The target was the HPr domain-containing protein from Coriobacteriales.

Target sequence: MVELTHTIKDTLGFHARSVMLVSNECARWKSDMVVAHGSREASADDPIALMGLEAHKGDTISVKISGPDEQDAADFVAHLLRRL

Starting nanobody binder, numbered sequentially along the chain: EVQLVESGGGVVQPGGSLRLSCAASGFPLRFYRMYWYRQAAGIERELIASINKLGITTYVDSVKGRFTISRDNSENTMYLQMNSLRAEDTGLYYCARRFRGVVVVGGPRGFGVGYWGQGTLVTVSS

The two are predicted to dock like this:
């Protein structure tokens, strides 16, 4: 299991376009991915639930990645998160 | 109502093949990560295969190369093709659907399986 953290820099926060990007790109991996903000968690492949995390600019999210390709997936997700 | 109904189990000799089906109703199967689990007597359920919404599959080492998970979205049905069966593959086979939604840390609901079928029995014996 690999855990990443990211502070959101996008002025619109974790909005519809960014949750769709995250969901689509993360689903390409074999690993399971869970995104957390505070006490709320959602699967990375569930864009509606990702919006329900209510993460805004300046908020910190975490991503827990577990699976057979977890290290490669984590490297990719780290780069993906820079767009947020 | 979400329902999962497994079928296709039976008695087969070692080295034989079976194809299991999981008929889903109450939701469009294509949007969810789906699983096959099995349970041998006296053992907890074991995840053996999964398929995500993009068709990407995972398998535990004990079934790799022998089992193939697939789905037919037009029939809302998932399959498990089991080849080269061994006595150790004997058990009750379940299909399962992932829970979706926001989960609160420390709450009663976690991630993973949200729904189970009733199971179909596979017996590998001579």
């Amino acid at each position: 299991m690999v855990e990443l953290t990211h502070t959101i820099k996008d002025t619109l926060g974790f909005h519809a376009r960014s949750v769709m990007l995250v969901s689509n790109e993360c689903a390409r991996w074999k690993s399971d991915m869970v995104v957390a903000h505070g006490s709320r968690e959602a699967s990375a492949d569930d864009p509606i639930a990702l919006m329900g995390l209510e993460a805004h600019k300046g908020d910190t999210i975490s991503v827990k990645i577990s699976g057979p390709d977890e290290q490669d997936a984590a490297d990719f997700v780290a780069h993906l998160l820079r767009r947020l | 109502e979400v329902q999962l109904v497994e079928s296709g189990g039976g008695v087969v000799q070692p080295g034989g093949s079976l194809r299991l089906s999981c008929a889903a109703s109450g939701f469009p199967l294509r949007f969810y990560r789906m699983y096959w689990y099995r349970q041998a007597a006296g053992i907890e359920r074991e995840l053996i295969a999964s398929i995500n919404k993009l068709g990407i599959t995972t398998y535990v080492d004990s079934v790799k190369g022998r089992f193939t998970i697939s789905r037919d979205n037009s029939e809302n049905t998932m399959y498990l093709q089991m080849n080269s069966l061994r006595a150790e593959d004997t058990g009750l086979y379940y299909c399962a659907r992932r829970f979706r939604g926001v989960v609160v840390v420390g709450g009663p609901r976690g991630f993973g399986v949200g729904y189970w079928g009733q199971g179909t029995l596979v017996t590998v014996s001579s």

All structures and outcomes below were computed predictions, not laboratory measurements.

The first variant carried the binder mutations Thr58Ser in CDR2 and Val104Glu in CDR3. Thr58 had rested against target Lys30, while Val104 had only grazed target Ser39. The pair was predicted to help binding and became the working design. Ser58 lay against target Pro68, Glu104 made only marginal contact, and binder Arg33 gained a salt bridge to target Asp45. Closer packing of binder Val103 and Val105 may have contributed, but neither mutation could be credited alone.

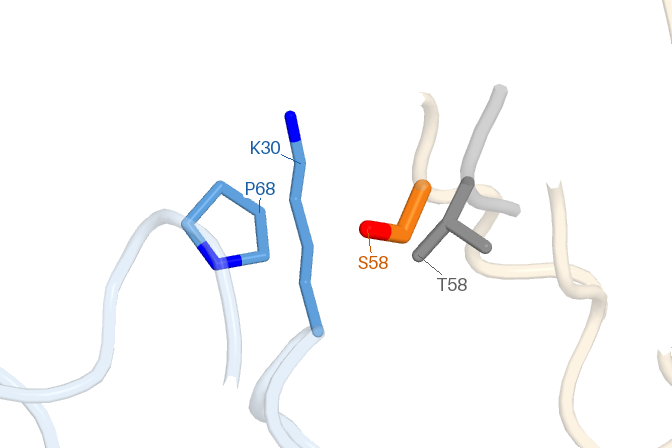
Thr58Ser, with the old side chain in gray, the new one in orange and target Lys30 and Pro68 in blue. Throughout, dashed lines are the polar contacts of just the one model drawn; only those that persist from model to model count as bonds in the text.

Lys53Tyr and Arg100Leu replaced a CDR2 lysine that had brushed target Ser23, Ala27 and Asp45 and a CDR3 arginine that had leaned on target Asp46. Per the model, the pair probably impaired recognition of the target. Tyr53 met target Ala27, but Leu100 scarcely reached Asp46. Removing two positive charges near these aspartates may have been costly.

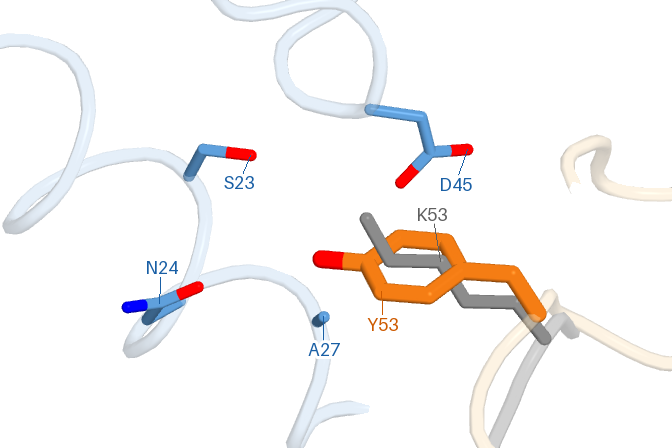
Lys53Tyr beside target Ser23, Asn24, Ala27 and Asp45.

Tyr35Glu and Leu54Thr altered a CDR1 tyrosine hydrogen-bonded to target Asp32 and a CDR2 leucine touching target Ala27. Applied to the working design, they disfavored predicted binding. Thr54 gained a hydrogen bond to the Ala27 backbone, whereas Glu35 held no stable contact. Exchanging a partner of Asp32 for a like charge plausibly outweighed that gain.

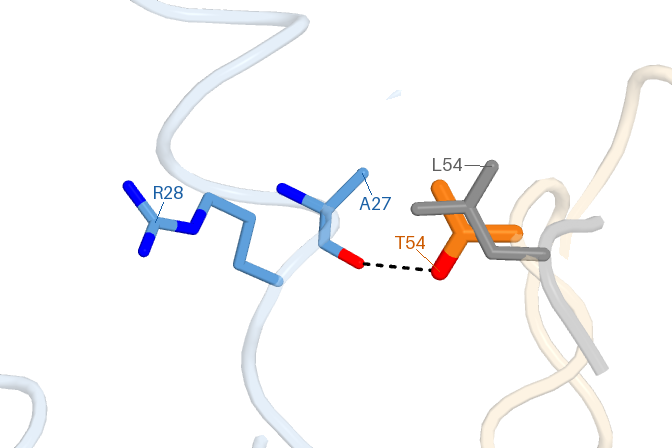
Leu54Thr beside target Ala27 and Arg28.

Next came Arg98Ala, at a CDR3 arginine that had formed a salt bridge with target Asp32. It was predicted to help binding greatly and was carried into the working design. Ala98 itself made no lasting contact, but binder Phe99 now packed against target Val34 and Glu41, and binder Lys53 regained a hydrogen bond to the backbone of target Asp45. Removing the long side chain may have let the loop settle more closely, while binder Arg33 still paired with Asp32.

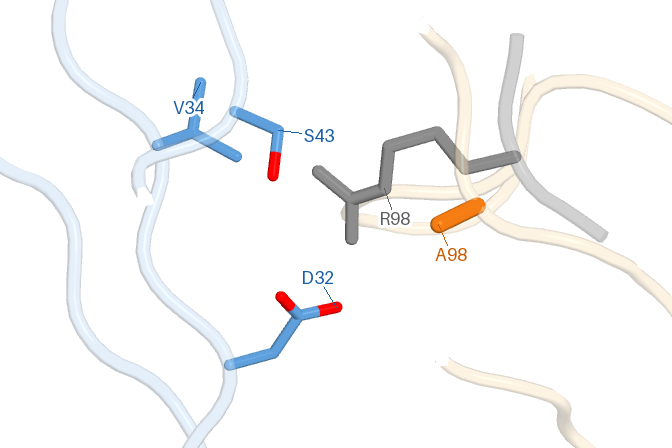
Arg98Ala beside target Asp32, Val34 and Ser43.

Arg33Gly was combined with Phe111Leu. In CDR1, Arg33 had bonded to target Asp32 and the backbone of target Lys30 and Ser31; in CDR3, Phe111 had covered target Met1, Asp32, Val34, Lys64 and Ser66. According to the model, the pair probably impaired recognition severely. The binder could not be placed reliably, so the loss of the polar network could not be separated from that of the aromatic ring.

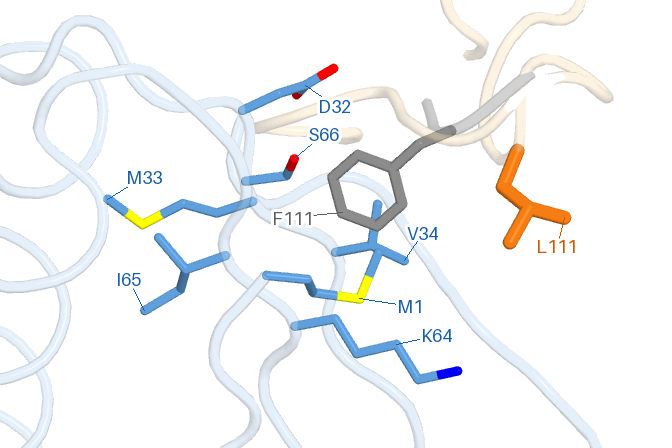
Phe111Leu, overlaid on the working design's pose, near target Met1, Asp32, Val34, Lys64 and Ser66.

Val102Trp enlarged a CDR3 residue nestled against target Arg40, Ala49 and Gly52. In the working design, it strongly disfavored modelled binding. Trp102 still touched Arg40 and Gly52 but not Ala49, and binder Arg100 lost its packing against target Asp46. The indole was probably too bulky for a site that suited valine.

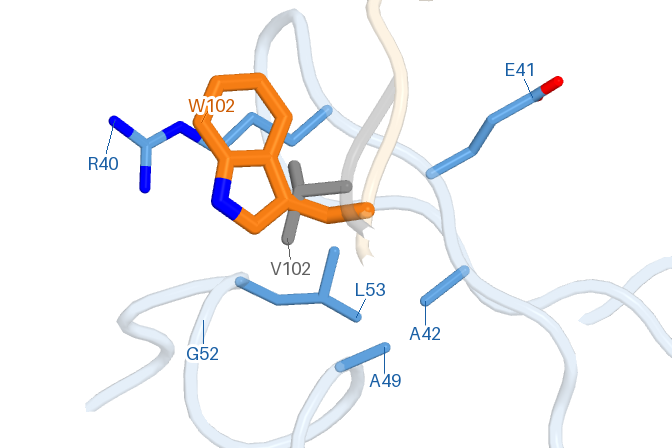
Val102Trp among target Arg40, Ala49, Gly52 and Leu53.

Another variant joined Phe99Arg and Val105Pro in CDR3. Phe99 had lain across target Val34, Glu41, Ala42 and Ser43, and Val105 along target Ser39 to Glu41, sharing a backbone hydrogen bond with Ser39. The pair was expected to hurt binding greatly. Arg99 traded the ring's packing for a salt bridge to Glu41, and Pro105, which has no amide hydrogen, lost the backbone bond. Either loss could have been responsible.

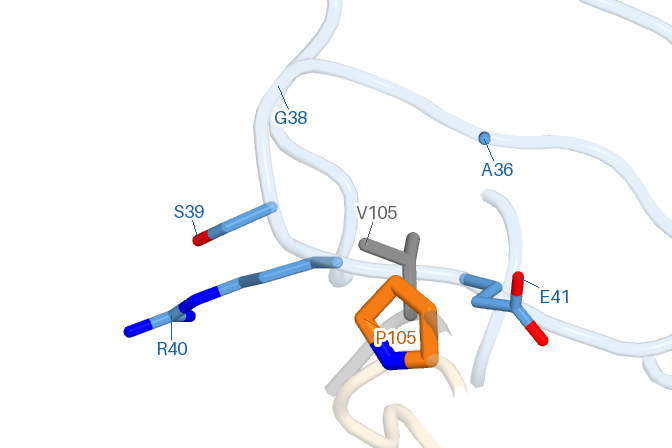
Val105Pro beside target Ser39, Arg40 and Glu41.

Gly101Lys and Val105Leu changed a CDR3 glycine whose backbone had hydrogen-bonded to target Asp46 and the valine paired with target Ser39. Per the model, recognition probably suffered severely. No dependable arrangement of the complex emerged. A side chain at position 101 may have disturbed the loop, although this variant did not isolate that effect.

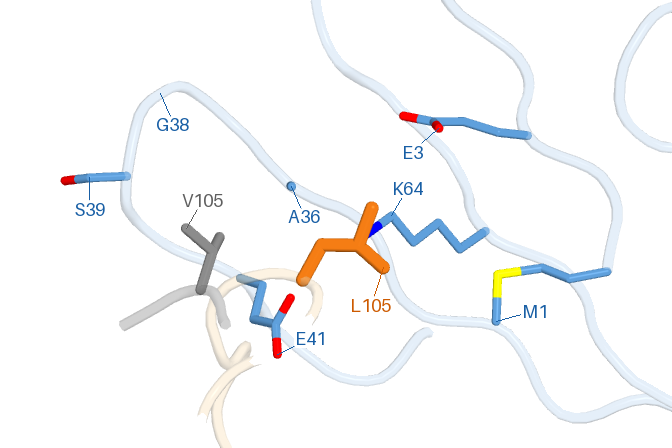
Val105Leu, overlaid on the working design's pose, near target Gly38, Ser39 and Glu41.

Leu54Tyr and Arg100Glu replaced residues resting on target Ala27 and Asp46, respectively. Applied to the working design, they strongly disfavored computed binding. Neither new residue kept a stable contact. Repulsion between Glu100 and Asp46 and a poor fit of the larger tyrosine were both plausible causes.

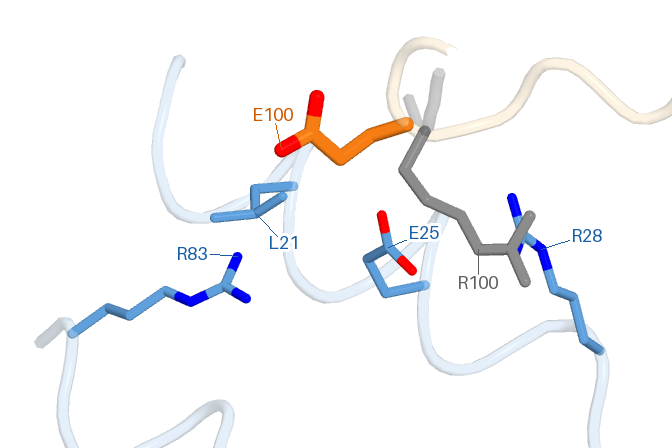
Arg100Glu, with the earlier binder overlaid on the new pose, near target Leu21, Glu25, Arg28 and Arg83.

Gly101Met changed only the glycine whose backbone had bonded to target Asp46. It was predicted to hurt binding greatly. The binder's position became uncertain, suggesting that the loop needed either the small size of glycine or its unusual backbone freedom.

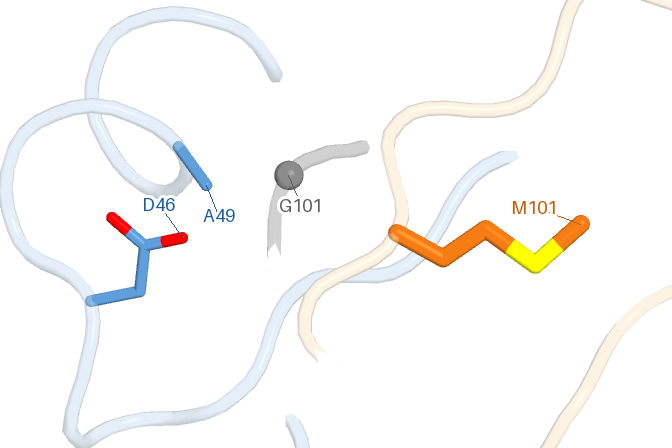
Gly101Met, overlaid on the working design's pose, near target Asp46 and Ala49.

Phe99Ser and Phe111His replaced both phenyl rings on target Val34, the first of which had extended toward target Glu41 and the second toward target Lys64. By the model's estimate, they probably impaired recognition severely. Ser99 had no stable partner, His111 retained only Val34, and binder Arg33 and Tyr35 lost hydrogen bonds. The hydrophobic packing may therefore also have supported the neighboring polar contacts.

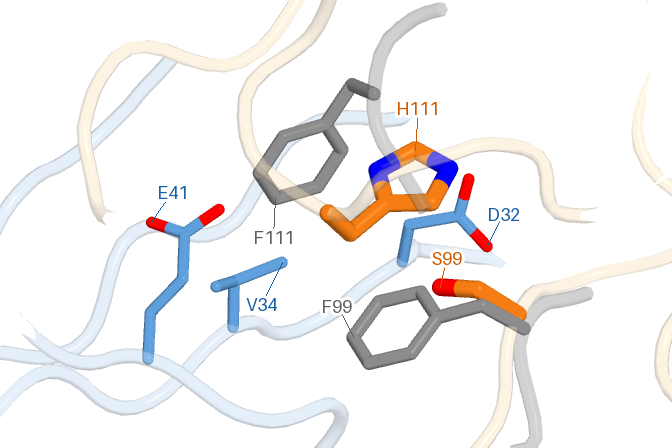
Phe111His and Phe99Ser, with the earlier binder overlaid on the new pose, near target Asp32, Val34 and Glu41.

Phe111Asp exchanged the ring spanning target Met1, Asp32, Val34, Lys64 and Ser66 for a short acid. Introduced into the working design, it strongly disfavored predicted binding. Asp111 held none of these contacts, and a new salt bridge from binder Arg100 to target Asp46 did not compensate. This patch appeared to need a large nonpolar side chain.

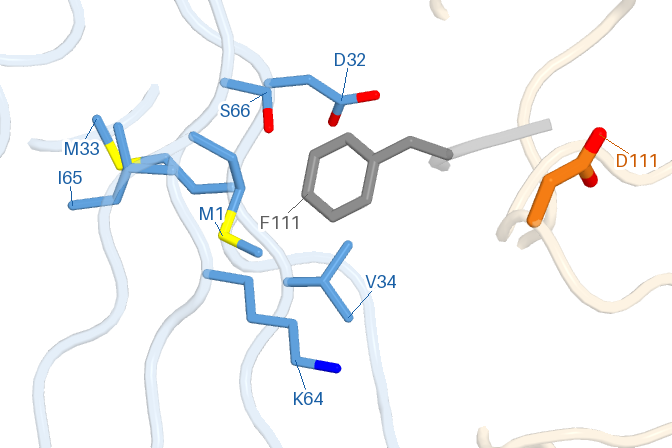
Phe111Asp among target Met1, Asp32, Val34, Lys64 and Ser66.

Phe31Gly was then paired with Phe99Arg. Phe31 in CDR1 had made no consistent contact, whereas Phe99 had covered target Val34 and Glu41 to Ser43. The pair was expected to hurt binding. Gly31 stayed unengaged, Arg99 again formed a salt bridge with Glu41, and binder Lys64 approached the like charge of target Lys30. The bridge was probably a poor substitute for aromatic packing, though an indirect effect of Gly31 remained possible.

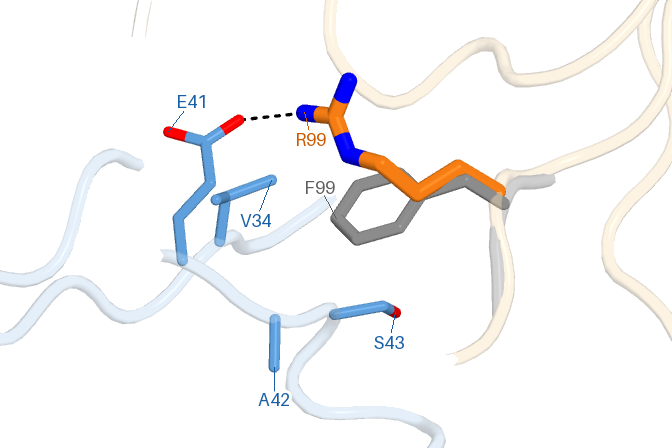
Phe99Arg beside target Val34, Glu41, Ala42 and Ser43.

Ser58Ile enlarged the CDR2 residue lying against target Pro68. Per the model, it probably impaired recognition of the target. Ile58 reached target Lys30 as well as Pro68, so the contacts did not explain the decline.

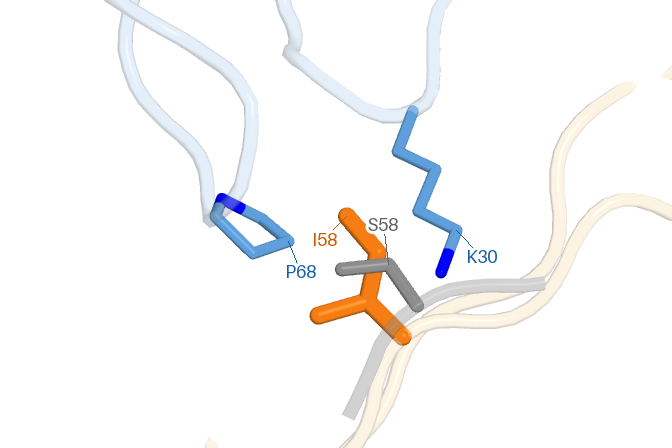
Ser58Ile beside target Lys30 and Pro68.

Arg100Ser shortened the side chain that had leaned on target Asp46. Applied to the working design, it was about neutral for predicted binding and was not retained. Ser100 only skimmed Asp46, implying that the arginine's packing and charge added little on their own.

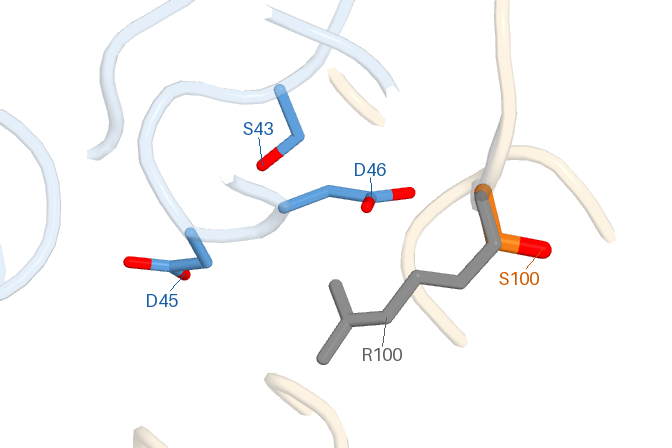
Arg100Ser beside target Ser43, Asp45 and Asp46.

Glu104Tyr altered a CDR3 residue in glancing contact with target Ser39, Arg40 and Glu41. It was predicted to hurt binding. Tyr104 settled against Ser39 and Arg40, while binder Val105 lost its contact with Arg40. The ring may have competed with its neighbor, and a negative charge near that arginine may have been useful.

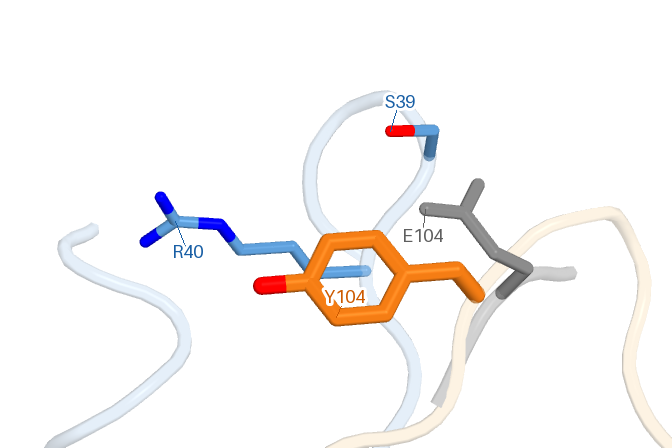
Glu104Tyr beside target Ser39 and Arg40.

Gly112Glu added a side chain where CDR3 had lightly touched target Asp32 and Val34. According to the model, it probably impaired recognition severely. Glu112 found no stable partner, and binder Arg33 lost its hydrogen bonds to the backbone of target Lys30 and Ser31. Extra bulk and negative charge near Asp32 likely shifted the binder.

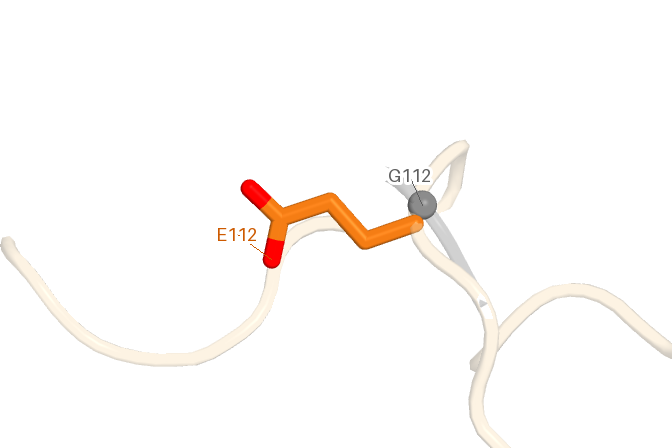
Gly112Glu, with the earlier binder overlaid on the new pose and no target residue near enough to draw.

Gly101Asp placed an acid where the binder backbone had bonded to target Asp46. In the working design, it strongly disfavored modelled binding. No trustworthy placement of the binder was obtained. Charge repulsion may have contributed, but the similar result with uncharged methionine pointed to the loss of glycine itself.

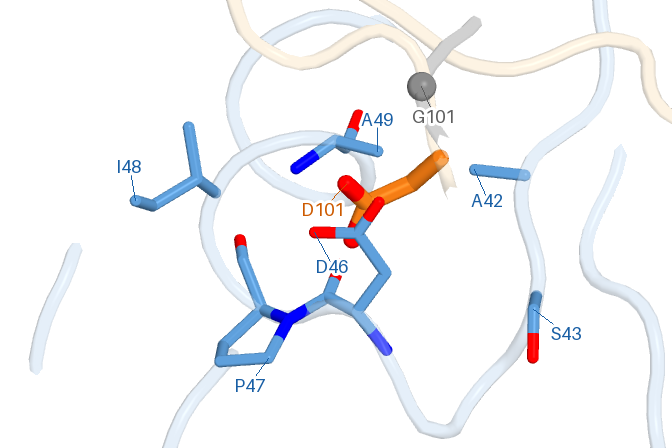
Gly101Asp, overlaid on the working design's pose, near target Ser43, Asp46, Pro47 and Ala49.

The best design overall carried Thr58Ser, Arg98Ala and Val104Glu, and was predicted to bind far better than the starting nanobody.

Final sequence: EVQLVESGGGVVQPGGSLRLSCAASGFPLRFYRMYWYRQAAGIERELIASINKLGITSYVDSVKGRFTISRDNSENTMYLQMNSLRAEDTGLYYCARAFRGVVEVGGPRGFGVGYWGQGTLVTVSS

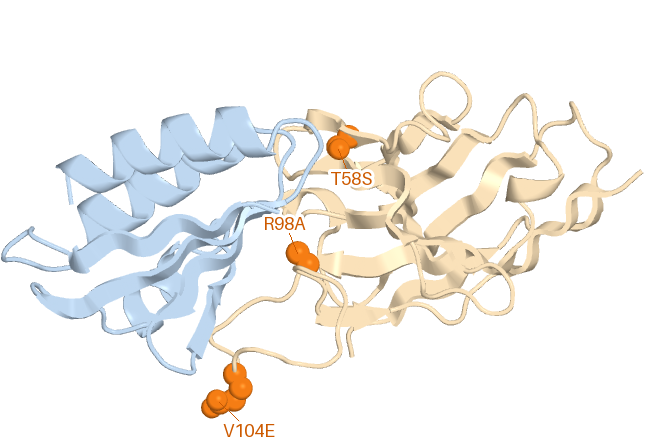
The final complex, with the target in pale blue, the binder in pale orange and the side chains that differ from the start as orange spheres.

Taken together, the predictions favored a binder whose CDR3 supplied both hydrophobic packing and backbone hydrogen bonds. Binder Phe99 and Phe111 covered the surface around target Val34, a compact Val102 fitted against target Ala49 and Gly52, and the backbones of binder Val103 and Val105 paired with target Glu41 and Ser39. In CDR1, Arg33 and Tyr35 gave target Asp32 a positive charge and a hydrogen bond, although neither was mutated alone, while CDR2 lay along target Ala27 to Lys30.

Small binder residues were favored at several positions: glycine at 101 and 112, alanine over arginine at 98, and serine over isoleucine at 58. Position 100 tolerated serine, and glutamate outranked tyrosine at 104. The predictions argued against side chains at 101, great bulk at 102, polar replacements for the two interface phenylalanines and new acids near target Asp32 or Asp46, and, less certainly, against proline at 105.